The target is the P pilus assembly/Cpx signaling pathway, periplasmic inhibitor/zinc-resistance associated protein from Gloeobacter.

Target sequence, possibly a single domain of the protein: MCNFKLLLLVTLSWCSSFALAFAQTPPESLDLRGLNLTPDQRSQLQDIRREDQQSAAPIRDGLNTQLNQLRDLYTSDAPDEQVRSQYDRMQVYRQRLERARFDNLMHIRGVLTLEQRAQLRSQFGQRRRTNFSFARP

Starting antibody Fv, with each chain numbered sequentially: VH: EVQLQESGTELVKPGASVKISCKASGYTFTDSFAHWVKQRPEQGLEWIGYIDPAIDLTKYNEKFKVKATLTADQSSSTAYMQLNSLTSEDSAVYFCKRVKLYRPLFEYWGQGTTLTVSS VL: DIELTQSPSSLSASLGGKVTITCKASQDIKDFLGWYQHKPGKGPRLLIHYADRLRPGIPSRFRGSGSGRDYSFSISNLEGGDIATYYCLQFEDSYTFGGGTKLEIK

The predicted pose of the binder on its target:
């Protein structure tokens, strides 16, 4: 939660603005149906998908490995420092995967006309449901 | 300019170990995976494994899991491969190879290290 | 676990001719296949990526095709500089090289 009393209205407004800033991320993928893609554009986008999938595969595999290791440490008697260190290692791969997903959006953008790009505007405004939530006992 | 400089020729006895180095320059060492490939004239090319120097994450070809150990030193931008319990079957040219994380078409090869295991 | 059967193991052809090399995978590799040229004393050079995508700077007389388990690589208008050993590489699951094809030009 943000601040408490004086800031109840400011907190609600600030938390709403802050939560929207945190909740708004680039989409994980784009829906390209309805853009009237040319055959050449479709071919280029198929090539981009294959190349970007190959680039992301070892990153996804590494992330899964790091997540499995984090789960094992967290549920064991490992020292807190070791658990936190493993979280930092996992975050390296999480950030790489997020960058790979955004690079894919940039590669797709490079194939599209300005008019086609404009038609995608609504997919960036789609708010994902994201709440700050911690496990309740 | 991207450069990968490997160890030179190595002559070793059977049963010994060797550590082959691959020093990188011209790029951010932790933005690429370092791969290792074995080349023998009659057996061709074999992929040994890779290391991610950012967190020392490795993946091995099952054939080489016992034979090879991959490490990296970020401070010297150097990848290493240790080969243990050497036999004549380990005599080969060993290449290090850089594969860029977000552009897998951009790969670079070292010149190779010739390893001779003499009886 | 994915095996690649590359054929033939050697070829002999004339200058200006055409050769074709095949690579068969033990399972569907979804176009995750590369073609490499390897000359003695040098590191391998990637010619074709994703089965049919020519690398920048590689002449269009090099061509790849295929899908699923069955892939082909051809060189047209052969030149003396094409003397090399050629390898396919799958990278759908781990990495596997084909057995190689040694090309000689007579």
């Amino acid at each position: 939660m943000c601040n408490f009393k004086l800031l109840l209205l400011v907190t609600l407004s600030w938390c709403s603005s802050f939560a929207l800033a945190f909740a708004q991320t680039p989409p994980e993928s784009l829906d390209l149906r309805g853009l009237n893609l040319t055959p050449d554009q479709r071919s280029q986008l198929q090539d981009i998908r294959r190349e970007d999938q190959q680039s992301a595969a070892p990153i996804r595999d590494g992330l899964n490995t790091q997540l499995n290791q984090l789960r094992d440490l967290y549920t064991s008697d490992a020292p807190d420092e070791q658990v936190r260190s493993q979280y930092d290692r996992m975050q390296v791969y999480r950030q790489r995967l997020e960058r790979a997903r955004f690079d894919n959006l940039m590669h797709i953008r490079g194939v599209l006309t300005l008019e086609q790009r404009a038609q995608l505007r609504s997919q960036f405004g789609q708010r994902r449901r994201t709440n700050f939530s911690f496990a309740r006992p | 300019e991207v450069q990968l400089q490997e160890s030179g020729t190595e002559l070793v006895k059977p049963g010994a170990s060797v550590k082959i180095s691959c020093k990188a320059s011209g790029y951010t060492f932790t933005d690429s995976f370092a791969h290792w490939v074995k080349q023998r004239p009659e057996q061709g090319l074999e992929w040994i494994g890779y290391i991610d120097p950012a967190i020392d994450l490795t993946k091995y070809n099952e054939k080489f899991k016992v034979k090879a150990t991959l490490t990296a030193d970020q401070s010297s931008s150097t990848a290493y491969m240790q080969l243990n319990s050497l036999t004549s079957e380990d005599s080969a040219v060993y290449f290090c190879k850089r594969v860029k994380l977000y552009r897998p078409l951009f790969e670079y090869w070292g010149q190779g290290t010739t390893l001779t295991v003499s009886s | 676990d994915i095996e690649l059967t590359q054929s033939p193991s050697s070829l002999s052809a004339s200058l200006g001719g055409k050769v074709t090399i095949t690579c068969k995978a033990s399972q569907d590799i979804k176009d995750f296949l590369g073609w490499y040229q390897h000359k003695p004393g040098k590191g391998p050079r990637l010619l074709i990526h994703y089965a049919d995508r020519l690398r920048p700077g590689i002449p269009s007389r090099f061509r790849g095709s295929g899908s699923g388990r069955d892939y082909s690589f051809s060189i047209s208008n052969l030149e003396g500089g094409d003397i090399a050993t050629y390898y396919c590489l799958q990278f759908e699951d781990s990495y596997t090289f084909g057995g190689g094809t040694k090309l000689e030009i007579k």

All structures and binding changes here are computed predictions of each variant's interface, not measurements.

## Design 1: heavy-chain Asp52 and Tyr102

The starting antibody is our template. Its heavy-chain Asp52 hydrogen-bonds to target Tyr93 and forms a salt bridge with target Arg96, while heavy-chain Tyr102 lies against the target's Ile59, Arg96, Arg99 and Ala100. What happens with asparagine in place of Asp52 and glutamate in place of Tyr102?

Predicted binding is far weaker, and the antibody can no longer be placed reliably on the target. Glutamate might seem a good partner for the arginines, but the swaps remove both a charge pairing and an aromatic surface. Either loss could be responsible, and neither swap is kept.

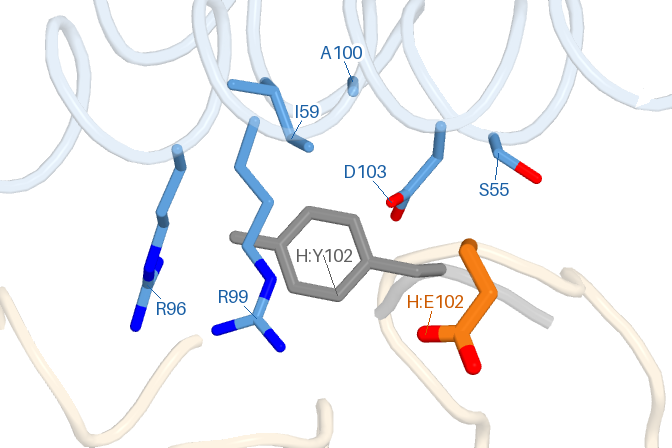
Glutamate (orange) in place of heavy-chain Tyr102 (gray), overlaid on the template's pose, with target residues including Ile59, Arg96 and Arg99 in blue. Only one of the repeated predictions is pictured each time, with dashes for its possible hydrogen bonds; the discussion ignores those that don't recur across predictions.

## Design 2: heavy-chain Ala54

Heavy-chain Ala54 only grazes the target's Val92 and Arg96. What does leucine in place of Ala54 do?

The modelled interface deteriorates sharply, leaving no dependable binding arrangement. There is probably too little room here for a larger side chain, and alanine stays.

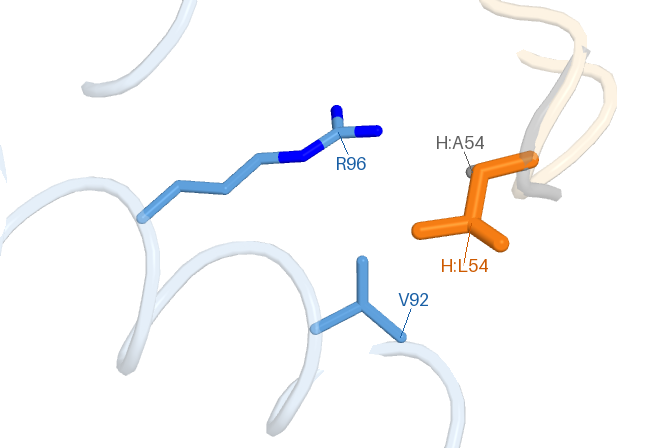
Leucine in place of heavy-chain Ala54, overlaid on the template's pose beside target Val92 and Arg96.

## Design 3: heavy-chain Phe33

The ring of heavy-chain Phe33 rests on target Pro58. How does the antibody fare with valine in place of Phe33?

Predicted affinity is about the same. Valine makes no lasting target contact, and heavy-chain Asp52 lets go of target Tyr93, but heavy-chain Ala54 and Ile55 settle against target Arg96. The gains may offset the losses. The template keeps phenylalanine.

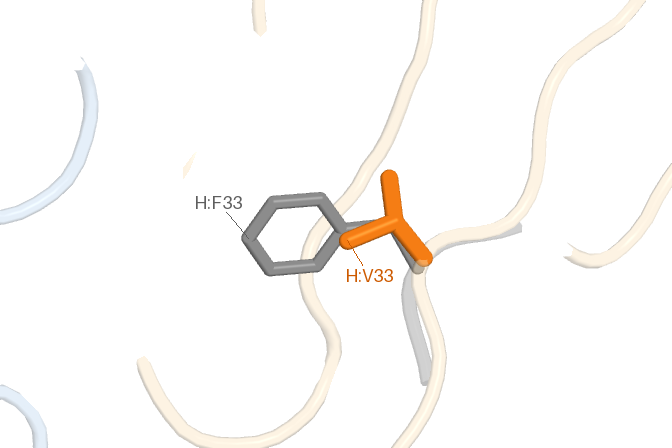
Valine in place of heavy-chain Phe33, with the template overlaid on the new pose and no target residue near enough to draw.

## Design 4: heavy-chain Leu101 and light-chain Phe91

Heavy-chain Leu101 touches target Arg96, and light-chain Phe91 touches target Gln54. What follows from arginine in place of Leu101 and tyrosine in place of Phe91?

The pair is computed to be highly unfavorable and is dropped. No trustworthy complex emerges. Repulsion between the new arginine and target Arg96 is a plausible cause, though the tyrosine's part cannot be separated out.

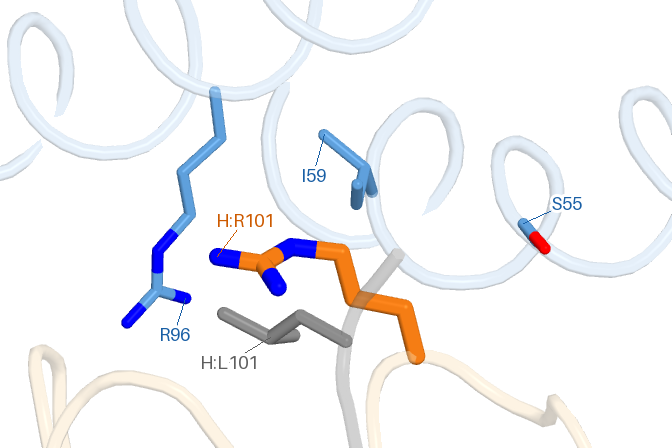
Arginine in place of heavy-chain Leu101, overlaid on the template's pose near target Ser55, Ile59 and Arg96.

## Design 5: heavy-chain Pro104

Heavy-chain Pro104, in the CDR-H3 loop, sits against the target's Glu51, Gln54 and Ser55. Does threonine in place of Pro104 suit these polar neighbors?

Predicted affinity decreases steeply, and the antibody's position becomes uncertain. Proline restricts the backbone, so it may hold the loop in a shape that matters more than an added hydroxyl. It remains in the template.

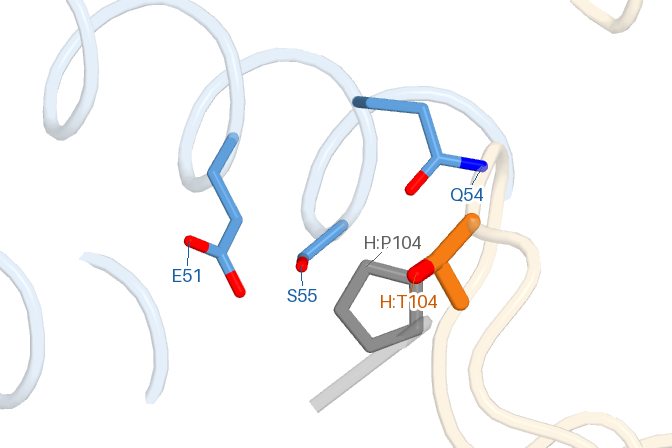
Threonine in place of heavy-chain Pro104, overlaid on the template's pose with target Glu51, Gln54 and Ser55.

## Design 6: heavy-chain Phe33 and Ile55

Heavy-chain Phe33 meets target Pro58. Heavy-chain Ile55 nestles among the target's Gln66, Arg89, Val92 and Tyr93, with a backbone hydrogen bond to that arginine. What comes of tyrosine in place of Phe33 and valine in place of Ile55?

Predicted binding is far stronger, and this design becomes the template. Tyrosine keeps the contact with target Pro58. Valine stays against target Arg89, Val92 and Tyr93 but gives up Gln66 and the hydrogen bond. Farther away, light-chain Phe32 reaches target Arg50, and light-chain Arg53 hydrogen-bonds to target Ser43. The antibody may be seating itself differently, but neither swap can be credited alone.

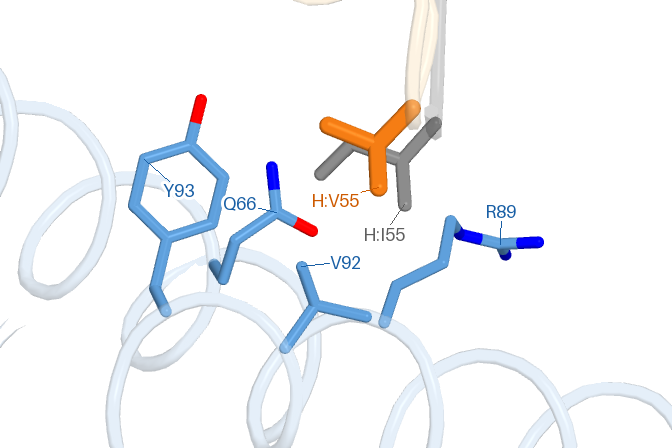
Valine in place of heavy-chain Ile55, among target Gln66, Arg89, Val92 and Tyr93.

## Design 7: heavy-chain Leu101

Heavy-chain Leu101 leans on target Arg96. Does isoleucine in place of Leu101, the same size but branched nearer the backbone, make a difference?

The modelled interface improves, and the swap joins the template. Isoleucine touches target Ile59 as well as Arg96, and heavy-chain Asp52 regains close contact with target Tyr93. The different branching probably fits the nonpolar surface here more snugly.

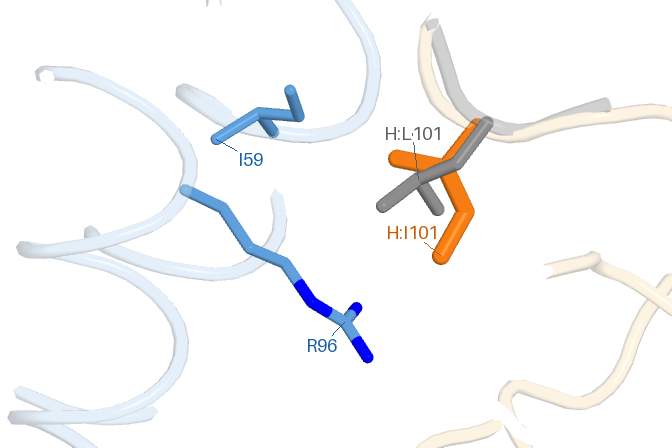
Isoleucine in place of heavy-chain Leu101, beside target Ile59 and Arg96.

## Design 8: heavy-chain Pro104

In this template, heavy-chain Pro104 contacts the target's Gln54 and Ser55. How does valine in place of Pro104 perform, being nonpolar and similar in size?

It is computed to be strongly unfavorable and is set aside. Valine touches the same residues, although target Glu51 trades its salt bridge with heavy-chain Arg103 for one with light-chain Arg53. The local contacts do not explain the drop. As with threonine, losing proline's hold on the loop shape is the likelier cause.

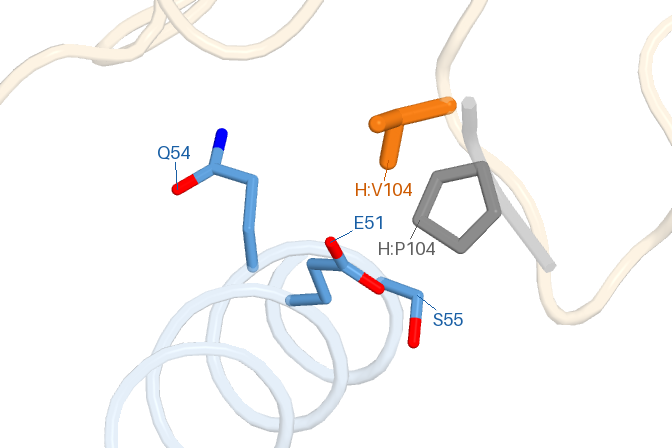
Valine in place of heavy-chain Pro104, near target Glu51, Gln54 and Ser55.

## Design 9: heavy-chain Asp52

Heavy-chain Asp52 touches and hydrogen-bonds to target Tyr93 and pairs with the charge of target Arg96. What about phenylalanine in place of Asp52, given that a ring can stack against either?

Predicted binding is much weaker, with no well-defined complex. Phenylalanine can form neither polar link, and its bulk may crowd the site. Aspartate stays.

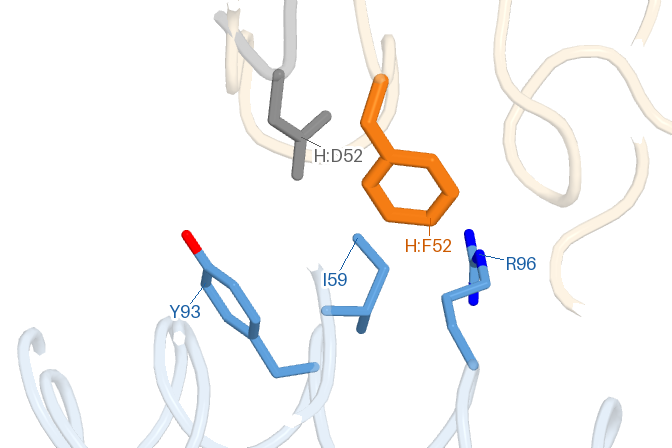
Phenylalanine in place of heavy-chain Asp52, with target Ile59, Tyr93 and Arg96.

## Design 10: light-chain Glu92

Light-chain Glu92 has no consistent contact with the target. What is the effect of glycine in place of Glu92, which removes a charge and loosens the backbone?

Predicted affinity hardly moves. Glycine also has no regular partner on the target, suggesting that this side chain contributes little. The template is unchanged.

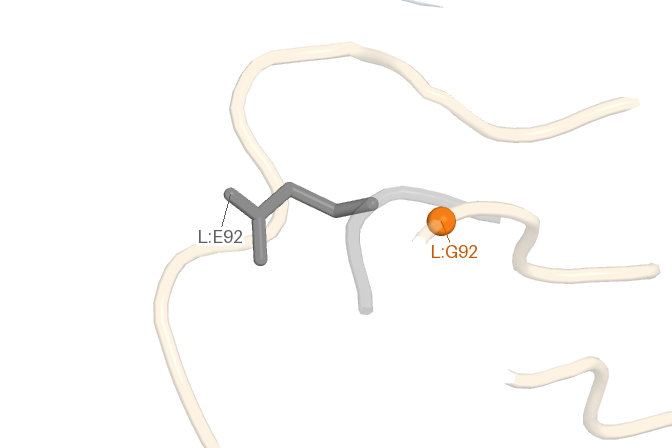
Glycine in place of light-chain Glu92, with no target residue close enough to show.

## Design 11: heavy-chain Arg103

Heavy-chain Arg103 lies along target Glu51 and forms a salt bridge with it. How does the interface respond to threonine in place of Arg103?

Predicted binding holds roughly steady. Threonine only brushes target Glu51, while light-chain Tyr50 gains contact with it. The salt bridge appears dispensable, perhaps because water competes for both charges. The swap is not carried forward.

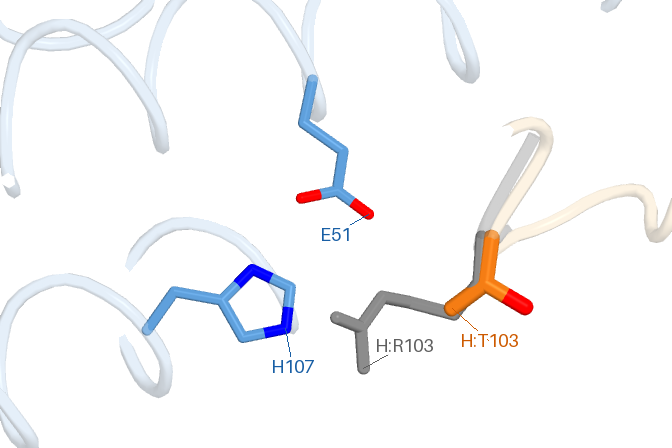
Threonine in place of heavy-chain Arg103, near target Glu51 and His107.

## Design 12: light-chain Asp93

Light-chain Asp93 makes no persistent target contact. Does serine in place of Asp93 change anything?

The swap is computed to be about neutral. Serine does not engage the target either, so the charge here seems to matter little. The template retains aspartate.

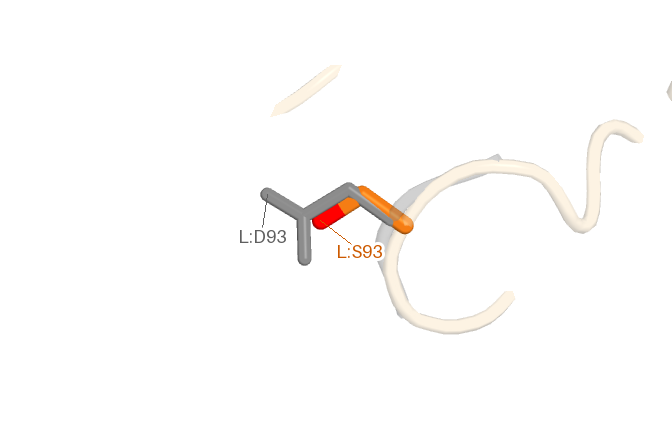
Serine in place of light-chain Asp93, with no target residue within drawing range.

## Design 13: heavy-chain Tyr102

Heavy-chain Tyr102 spans the target's Ile59, Arg96, Arg99 and Ala100, with target Asp103 nearby. What results from lysine in place of Tyr102?

Predicted affinity decreases greatly, so tyrosine stays. Lysine forms a salt bridge with target Asp103 but loses the ring's contacts, and heavy-chain Ile101 parts from target Arg96. A charge pair apparently cannot replace that broad packing, especially beside positively charged arginines.

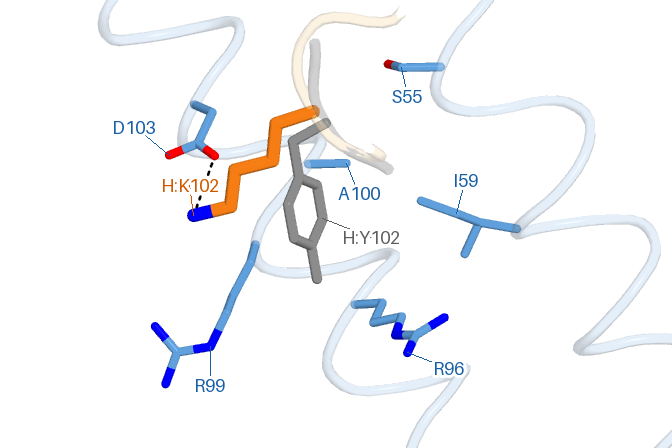
Lysine in place of heavy-chain Tyr102, among target Ile59, Arg96, Arg99 and Asp103.

## Design 14: heavy-chain Ala34 and Leu105

Heavy-chain Ala34 has no stable target contact, and heavy-chain Leu105 just skims target Gln54. What do methionine in place of Ala34 and serine in place of Leu105 bring?

The modelled interface is about as good as before, and neither swap is adopted. Methionine finds no target partner, while serine hydrogen-bonds to target Glu51. New hydrogen bonds also join the backbone of heavy-chain Ile101 to target Ser55, and light-chain His49 to target Gln54. These may do little more than replace bonds to water.

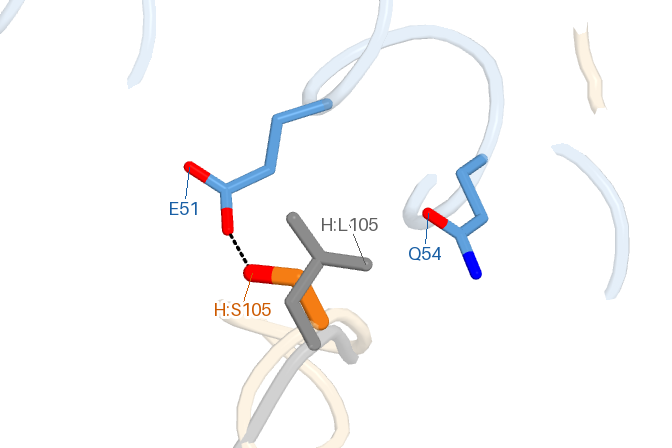
Serine in place of heavy-chain Leu105, beside target Glu51 and Gln54.

## Design 15: heavy-chain Tyr102

Heavy-chain Tyr102 covers target Ile59, Arg96, Arg99 and Ala100. Can valine in place of Tyr102, uncharged and hydrophobic, serve this patch?

Predicted binding is far weaker, and the swap is discarded. Valine makes a backbone hydrogen bond to target Ser55 but retains only target Ala100 from the old patch. Together with the lysine result, this suggests that the site needs the reach and flat surface of a ring.

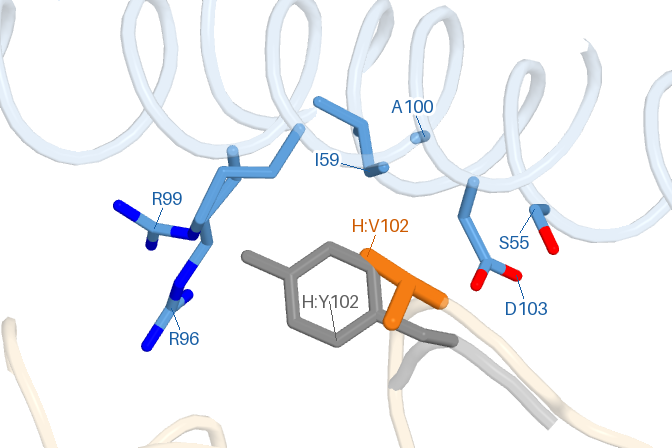
Valine in place of heavy-chain Tyr102, with target Ser55, Ile59, Arg96, Arg99 and Ala100.

## Design 16: heavy-chain Ile101 and light-chain Phe91

Heavy-chain Ile101 contacts target Ile59 and Arg96, and light-chain Phe91 contacts target Gln54. Where do phenylalanine in place of Ile101 and valine in place of Phe91 lead?

Predicted affinity is essentially unchanged, and the template stands. The new phenylalanine keeps target Arg96 but not Ile59, valine still meets target Gln54, and heavy-chain Arg103 picks up target His107. Both positions seem to accept other nonpolar shapes, although opposing effects could be cancelling.

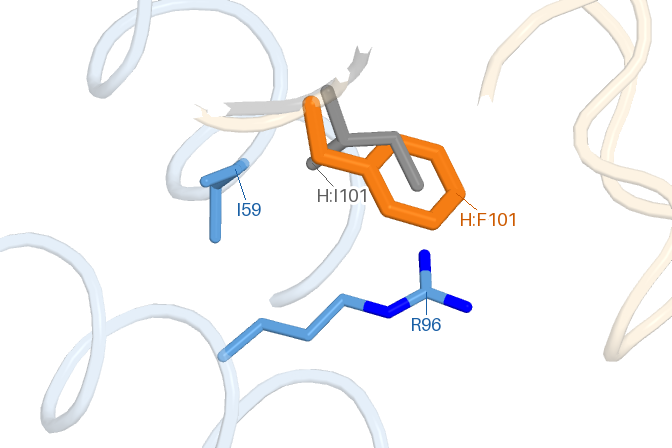
Phenylalanine in place of heavy-chain Ile101, next to target Ile59 and Arg96.

## Design 17: heavy-chain Tyr33 and Leu57

Heavy-chain Tyr33 rests on target Pro58, and heavy-chain Leu57 lies across the target's Gly62, Thr65 and Tyr93. What happens with glutamate in place of Tyr33 and alanine in place of Leu57?

The modelled interface deteriorates severely, with no reliable placement of the antibody, and neither swap is kept. Alanine may be too short to cover leucine's patch, or glutamate may be ill suited to the nonpolar proline. This design cannot distinguish the two.

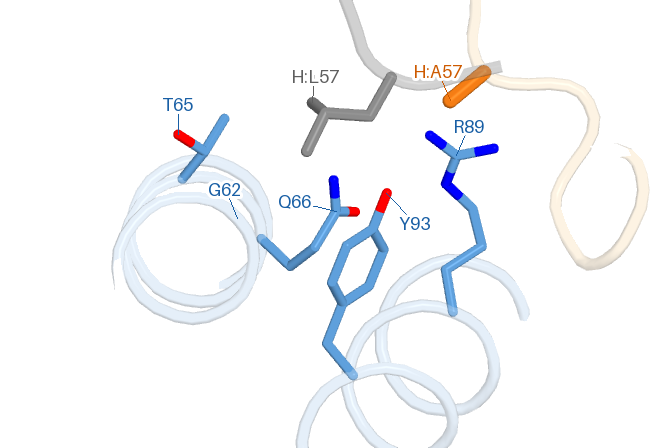
Alanine in place of heavy-chain Leu57, near target Gly62, Thr65 and Tyr93.

## What the predictions favor

Design 7 is the best overall, with a confidently modelled interface and far stronger predicted binding than the starting antibody. Its heavy chain carries tyrosine in place of Phe33, valine in place of Ile55 and isoleucine in place of Leu101.

Final sequence: VH: EVQLQESGTELVKPGASVKISCKASGYTFTDSYAHWVKQRPEQGLEWIGYIDPAVDLTKYNEKFKVKATLTADQSSSTAYMQLNSLTSEDSAVYFCKRVKIYRPLFEYWGQGTTLTVSS VL: DIELTQSPSSLSASLGGKVTITCKASQDIKDFLGWYQHKPGKGPRLLIHYADRLRPGIPSRFRGSGSGRDYSFSISNLEGGDIATYYCLQFEDSYTFGGGTKLEIK

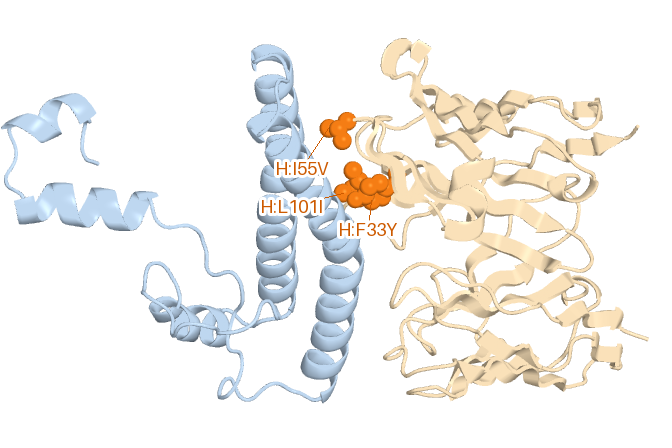
The whole final complex, with the target pale blue, the antibody pale orange and the side chains that differ from the start as orange spheres.

On this helical surface, the predictions favor a close fit around the target's Ile59, Tyr93 and Arg96. Heavy-chain Tyr102 supplies a broad aromatic ring, heavy-chain Asp52 a small acid for target Arg96, and heavy-chain Ile101 a branched nonpolar side chain. Heavy-chain Pro104 probably maintains the loop's shape. Heavy-chain Tyr33 and Val55 are favored as a pair, and heavy-chain Leu57 extends the packing, though its own contribution is untested.

The predictions argue against bulk at heavy-chain positions 52 and 54, against losing the ring at 102 or the proline at 104, and, less certainly, against a positive charge at 101 or an acid at 33. Heavy-chain positions 34, 103 and 105 and light-chain positions 92 and 93 tolerate the swaps tried. An added hydrogen bond or salt bridge does not by itself ensure higher predicted affinity, so preserving the central packing and loop shape comes first.